# Substitutions in a minibinder against a Spongiibacter diphosphokinase

The binder covers a mostly helical surface on 2-amino-4-hydroxy-6-hydroxymethyldihydropteridine diphosphokinase from Spongiibacter. A helix near the start of the target's chain and a stretch near its end present leucines, alanines and a tyrosine, along with polar and positively charged side chains.

Target sequence: MIRSYIGLGSNQASPLAQIYGALNALKRLPGSRFIGSSRLYGSRAIGPGQQPDYINAAAAIDTALSADELLTALQRIELQHGRQRDVRWGARTLDLDILLFGDQRIDSDSLQIPHPRMAQRPFVLAPLADLSPALATANSALPTPLAELIGTEELWLINADELSNYAE

The 70-residue starting minibinder: MSEEEVIKDLYFDIVPGATDEQAERFKKKFINNPKKKKLAKEYIESGFSVEAFKKLFKAIKEFLEELKKQ

Here is the predicted structure of the unmutated complex.
């Protein structure tokens, strides 16, 4: 089996339900064994306009699936939990990304591993660091130490008092 | 995956610093009520749907408040 790390994100349609649904789907994923998950992080949505805050997390699995088979499985989970998006509005409700797949480097039309934007994303690196500080450090290009970014307006740990804010 | 695992996982997130013993006690009390156990079963059988999650999550939070009043 190969160790893989999965990034999770949601800012729509009850983000807490989306994240827990995805984590639970990963726990029963065929050909795989769930190793663990990160804490839940809140992050401010990037881009124009007002968007709801994200919940970000990461999961570690050991898998007998190929990287392409895992990508297909994650896309199926996204469809089942993220709902068929309305083509007029383009909203997405759940994002699942393969961050790492063992030591492999993959660069195909459909899949890039390590994930191409992980190095610049604190909201990806912080959950990854909960699972492997060494991998988060090795895959970071941030100018600021990750620990200094947690607890800001841009990235924070979601505490128990805040969970209900994301359940609606 | 079992109803017990789902309930304990949520408990650990809702109650900071919870011990395994506390989670086990909560889980046993929660599933002792057939209606509450059914909420966890429906969540699993629905493929972890948003609707079933909302019902289960609310029931867990309400039960925690009930236990505090005892």
């Amino acid at each position: 089996m190969i160790r893989s790390y999965i990034g999770l994100g949601s800012n729509q349609a009850s983000p807490l339900a989306q994240i827990y649904g995805a984590l639970n789907a990963l726990k029963r994923l065929p050909g795989s064994r769930f190793i663990g998950s990160s804490r839940l992080y809140g992050s401010r949505a990037i881009g124009p306009g007002q968007q709801p805050d994200y919940i970000n997390a990461a999961a570690a699995i050991d898998t007998a699936l190929s990287a392409d088979e895992l990508l297909t499985a994650l896309q199926r989970i996204e469809l089942q939990h993220g709902r068929q998006r309305d083509v007029r509005w383009g909203a997405r409700t759940l994002d699942l990304d393969i961050l790492l797949f063992g030591d492999q480097r993959i660069d195909s039309d459909s899949l890039q591993i390590p994930h191409p934007r992980m190095a610049q994303r604190p909201f990806v690196l912080a959950p990854l660091a909960d699972l492997s500080p060494a991998l988060a450090t090795a895959n970071s290009a941030l100018p600021t130490p990750l620990a200094e970014l947690i607890g800001t307006e841009e990235l924070w740990l979601i505490n128990a008092d805040e969970l209900s804010n994301y359940a609606e | 995956m079992s109803e017990e695992e789902v309930i304990k996982d949520l408990y650990f997130d809702i109650v900071p610093g919870a011990t395994d013993e506390q989670a086990e006690r909560f889980k046993k009390k929660f599933i002792n009520n057939p209606k509450k156990k059914k909420l966890a079963k429906e969540y699993i059988e629905s493929g972890f749907s948003v609707e079933a999650f909302k019902k289960l999550f609310k029931a867990i939070k309400e039960f925690l408040e009930e236990l505090k009043k005892q």

All structures and outcomes here come from computed models evaluated where the two proteins meet, and none is measured.

At the start, the binder's fourth helix lays V50, F53 and F57 across target L16, A17, Y20, L163 and A167, while its K54 and K61 form hydrogen bonds to target serines. Its first helix meets target Y20 and K27, and its loop residue F48 rests against target G21, N24, A25 and R28.

## Round 1: L10I, R25E and E45D

What follows from L10I in the binder's first helix, R25E in its second and E45D in its third?

The modelled interface improves, and all three substitutions carry forward in the best design so far. I10 rests against target Y20 as leucine did, although binder D13 loses its packing against that ring. Binder positions 25 and 45 have no steady target contact before or after. The contacts do not explain the gain, and no single substitution can take the credit.

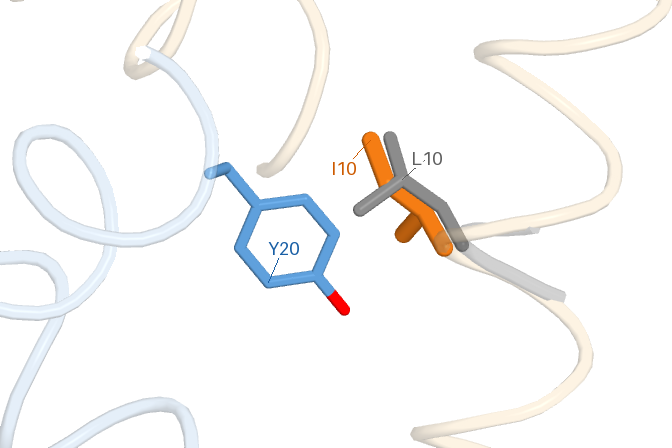
L10I beside target Y20, with the old side chain in gray, the new one in orange and the target residue in blue. Dashes in these pictures mark polar contacts in a single prediction; some don't hold up in repeat predictions, and the text doesn't count them.

## Round 2: K54A and F57Y

How does the design respond to K54A and F57Y, both in its fourth helix?

The pair is predicted to be deleterious and is dropped. Alanine gives up the lysine's hydrogen bond to target S14. Tyrosine keeps the phenylalanine's contacts with target L16, S164 and A167 but loses L163. Either loss could matter.

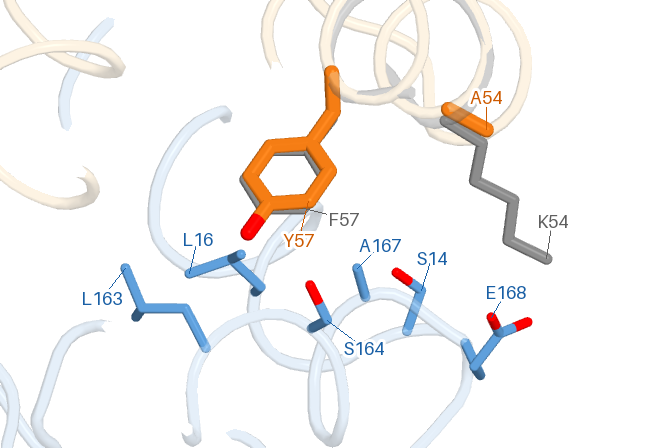
F57Y and K54A with target S14, L16, L163, S164, A167 and E168.

## Round 3: I44K and F53K

What happens when I44K and F53K put lysines in the binder's third and fourth helices?

The modelled interface deteriorates sharply, and the binder can no longer be placed with confidence. In the best design so far, I44 only grazes target R28, whereas F53 covers target L16, A17 and Y20. A charge on that largely nonpolar patch is a likely cause, though K44 could also repel R28.

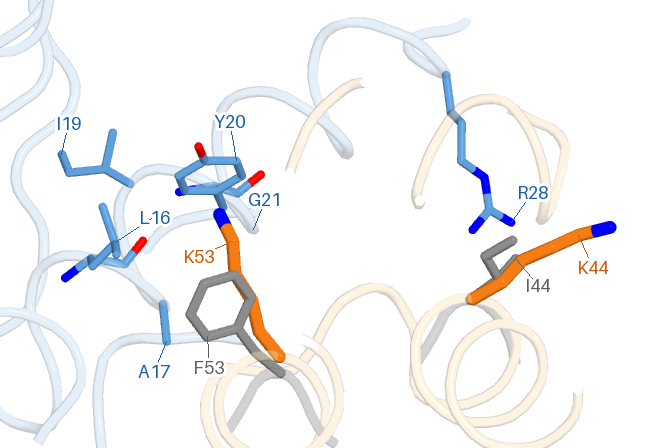
F53K and I44K laid onto the earlier design's pose, with target L16, A17, I19, Y20, G21 and R28.

## Round 4: D9E and F57Y

How does F57Y fare alongside D9E in the binder's first helix?

This combination is predicted to be deleterious. E9 preserves the salt bridge to target K27. Y57 stays against target L16 and A167 and now hydrogen-bonds to S164, but again loses L163. That shared loss suggests the site prefers a ring without a hydroxyl, although neither round isolates F57Y.

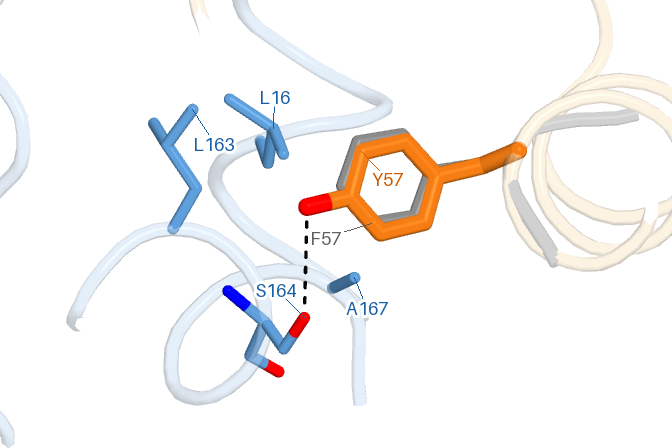
F57Y with target L16, L163, S164 and A167.

## Round 5: M1I, Y43Q and K61E

What is the effect of M1I at the binder's N-terminus, Y43Q in its third helix and K61E in its fourth?

The set is predicted to be strongly deleterious, leaving no reliable bound arrangement. Beforehand, M1 lies against target N24, K27 and R28, Y43 hydrogen-bonds to target N24, and K61 to target S164. With all these interactions altered at once, their importance cannot be separated.

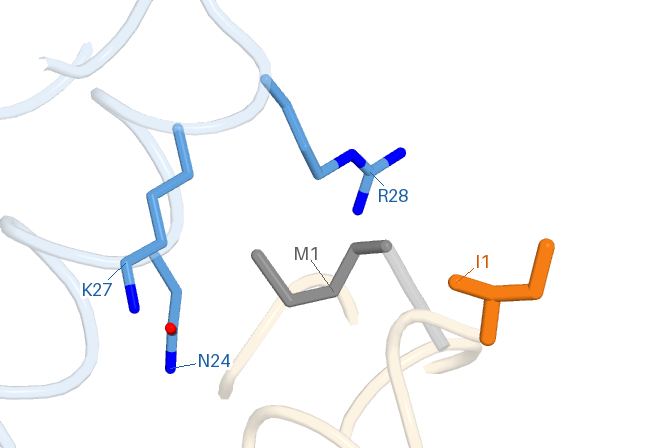
M1I superimposed on the earlier design's pose, with target N24, K27 and R28.

## Round 6: F57Q

What does F57Q do on its own?

The modelled interface deteriorates severely, and the binder's placement becomes uncertain. F57 spans target L16, L163, S164 and A167, touching both ends of the target's chain. Glutamine is polar and flexible, and probably cannot replace that broad hydrophobic face. Here the effect belongs to one position.

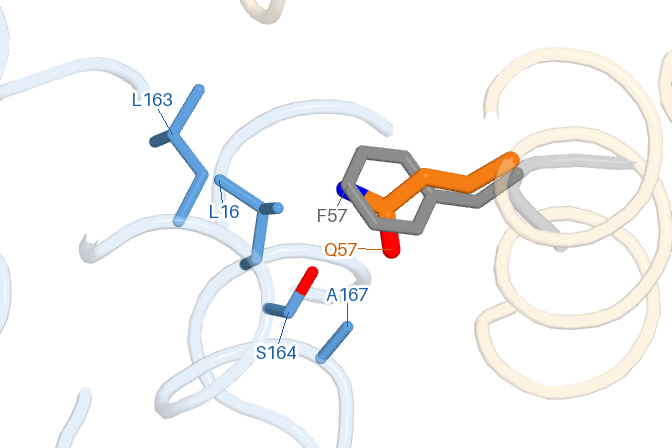
F57Q laid onto the earlier design's pose, with target L16, L163, S164 and A167.

## Round 7: E5K and K54W

What comes of reversing a charge in the binder's first helix with E5K and adding a large ring with K54W?

Together they are predicted to be strongly deleterious. W54 keeps a hydrogen bond to target S14, packs against S14 and A167, and bonds to the backbone of A167. However, K5 puts a positive charge near target K27, where E5 had no steady contact, and binder F48 loses target A25. Repulsion may outweigh the tryptophan's new contacts, or its bulk may itself be a burden.

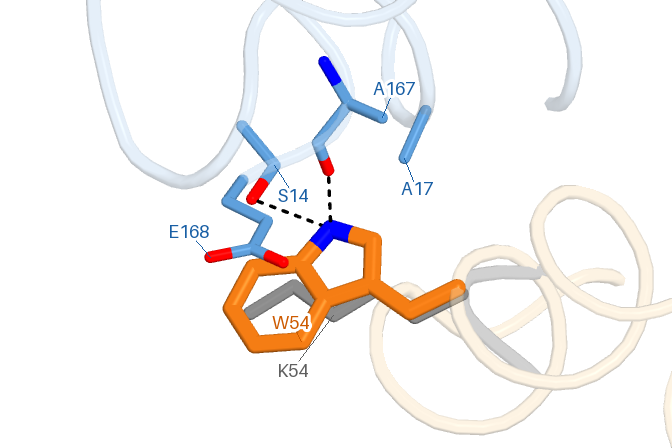
K54W with target S14, A17, A167 and E168.

## Round 8: V6E, I14V and D45E

How do V6E and I14V in the binder's first helix fare with D45E, which restores the starting residue?

The modelled interface deteriorates. E6 gains a hydrogen bond to target N24 where valine had no steady contact, V14 only skims target A160 and L163 as isoleucine did, and position 45 still has no lasting contact. Meanwhile binder M1 loses target N24 and K27, and binder F48 loses target A25. The new bond may come at the expense of existing packing.

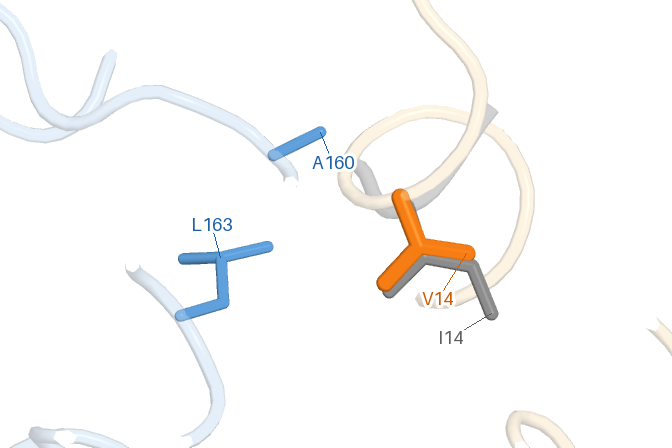
I14V with target A160 and L163.

## Round 9: V6A, V50I and F53M

V6A, V50I and F53M each exchange one nonpolar side chain for another, so what is their joint effect?

They are predicted to be highly deleterious, with no dependable placement of the binder. In the best design so far, V6 has no steady target contact, V50 touches target A17, and F53 covers target L16, A17 and Y20. Shape may matter as well as hydrophobicity: methionine lacks the flat ring, and isoleucine could crowd A17.

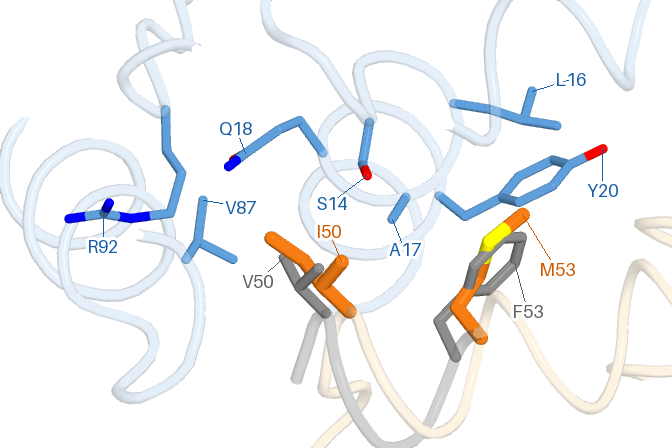
V50I and F53M with target S14, L16, A17, Q18, Y20, V87 and R92.

## Round 10: D9R, P16I and I44E

What results from the charge changes D9R and I44E, together with P16I in a binder loop?

The modelled interface deteriorates greatly. R9 trades the salt bridge to target K27 for packing against target Y20 and hydrogen bonds to target S37 and the S38 backbone. Binder I16 loses the proline's contact with target A160 and only brushes I158. E44 turns a glancing contact with target R28 into packing and a salt bridge.

Elsewhere, binder K61 gains packing against target S164, while binder M1 and F48 lose target N24 and A25, respectively. The added contacts apparently fail to compensate for those lost.

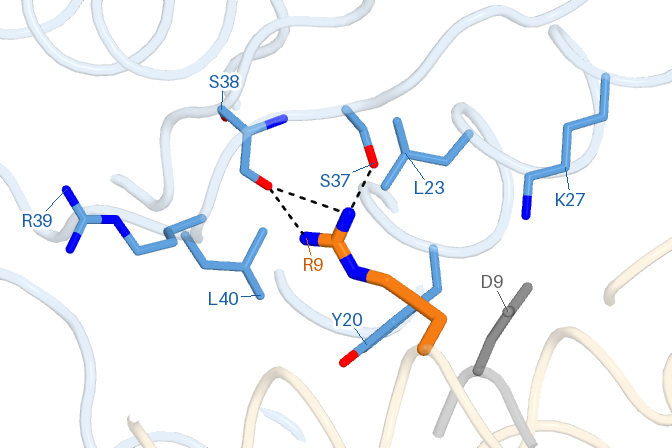
D9R with target Y20, L23, K27, S37, S38, R39 and L40.

## Round 11: D9Y and I14W

What happens when D9Y and I14W add aromatic rings to the binder's first helix?

The substitutions are predicted to be strongly deleterious. Y9 leans on target K27 but forms no salt bridge. W14 packs against target L163, which isoleucine hardly reached, and binder D13 regains packing against target Y20. As in round 10, removing the acid opposite K27 may be costly, though tryptophan could also be too large.

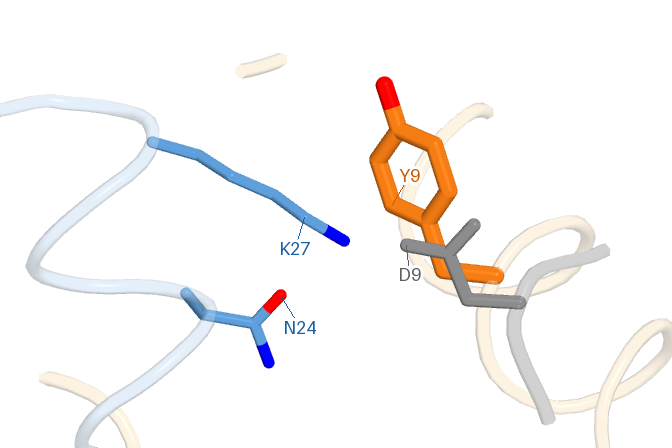
D9Y with target N24 and K27.

## Round 12: I10V, F48I and F57L

How does the design respond to the smaller side chains of I10V, F48I and F57L?

Its modelled interface deteriorates sharply, and no trustworthy bound structure emerges. Previously I10 meets target Y20, F48 covers target G21, N24, A25 and R28, and F57 reaches from target L16 to L163, S164 and A167. Shrinking all three probably leaves too little packing, but the share of each is unknown.

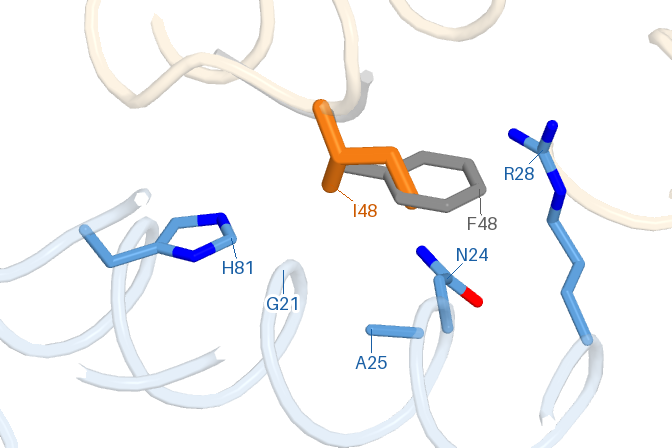
F48I overlaid on the earlier design's pose, with target G21, N24, A25, R28 and H81.

## Round 13: I10F, I14N and F53D

What follows when I10F adds a ring while I14N and F53D introduce polar groups?

The trio is predicted to be severely deleterious, and the binder's position is unresolved. The original residues touch target Y20 (I10), graze target A160 and L163 (I14), and cover target L16, A17 and Y20 (F53). Burying aspartate on that last patch is probably unfavorable. Lysine, methionine and aspartate at position 53 all accompany large setbacks, though always with other substitutions.

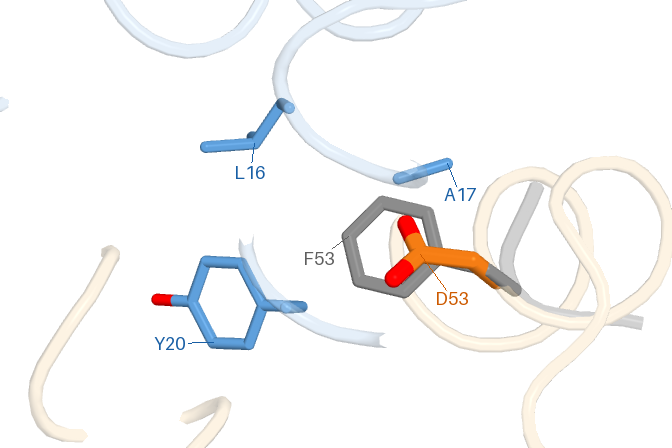
F53D laid onto the earlier design's pose, with target L16, A17 and Y20.

## Round 14: I14L

What does I14L do by moving a side-chain branch in the binder's first helix?

The modelled interface improves, and L14 joins the round 1 substitutions in the best design so far. Isoleucine only skims target A160 and L163, whereas leucine settles against L163. The two are the same size, so branching farther from the backbone probably gives a closer fit. Tryptophan also reaches L163 in round 11, but with much more bulk and alongside D9Y.

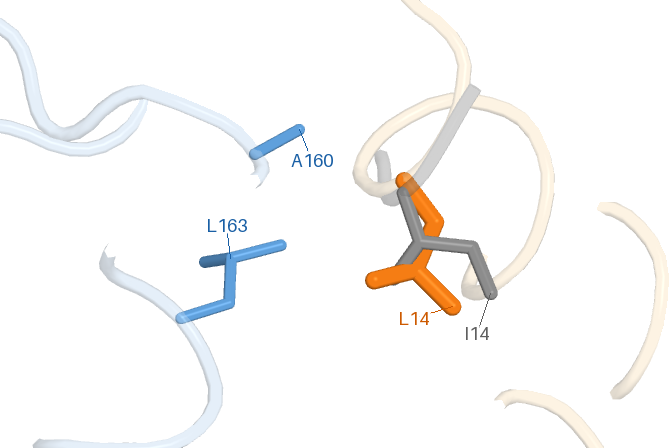
I14L with target A160 and L163.

## Round 15: F48Y

What is the effect of F48Y, which adds a hydroxyl to a ring in a binder loop?

It is predicted to be deleterious, so F48 stays. Tyrosine retains contact with target G21, N24 and R28 but loses A25. The small target residues G21 and A25 plausibly let a ring lie close to the helix, and the hydroxyl may disturb that fit.

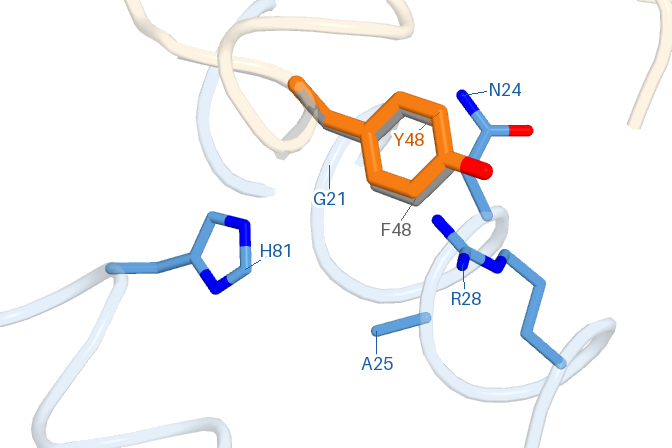
F48Y with target G21, N24, A25, R28 and H81.

## Round 16: K8M and A18S

How does the design fare with K8M in its first helix and A18S in the following loop?

The pair is predicted to be beneficial, and both are kept. Neither position contacts the target steadily before or after, so the contacts offer no explanation, and the two effects cannot be separated.

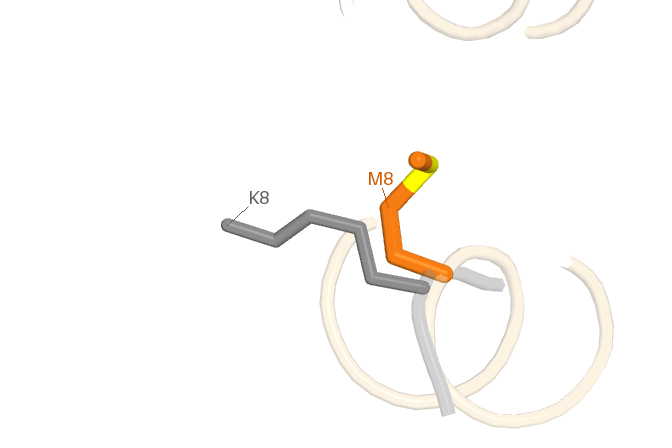
K8M, with no target residue close enough to be drawn.

## The resulting design

The best design overall carries K8M, L10I, I14L, A18S, R25E and E45D, and its confidently modelled interface improves greatly on the starting one.

Final sequence: MSEEEVIMDIYFDLVPGSTDEQAEEFKKKFINNPKKKKLAKEYIDSGFSVEAFKKLFKAIKEFLEELKKQ

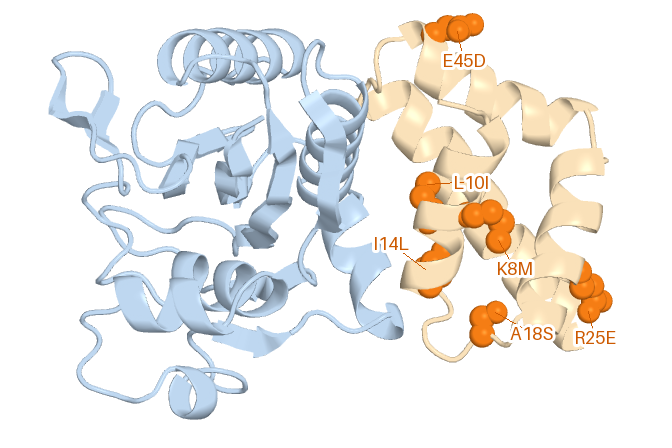
The whole final complex, with the target in pale blue, the binder in pale orange and side chains that differ from the start as orange spheres.

## What this target wants from a binder

The predictions favor an interface carried by three binder phenylalanines: F48 against target G21, N24, A25 and R28; F53 against target L16, A17 and Y20; and F57 against target L16, L163, S164 and A167. Single substitutions support F48 and F57, while the case for F53 rests on combinations. Leucine is favored at binder position 14, opposite target L163, and binder M1, I10, P16 and V50 supply further nonpolar packing.

Around these, the favored designs keep an acid at binder position 9 facing target K27. They also retain hydrogen bonds from binder D13, Y43, K54 and K61 to target Y20, N24, S14 and S164, respectively, though none is tested alone.

The predictions argue against polar or smaller replacements for the phenylalanines, against adding hydroxyls to F48 or F57 and, less certainly, against positive charge near target K27. They generally favor preserving the existing packing and salt bridge over trading them for new contacts.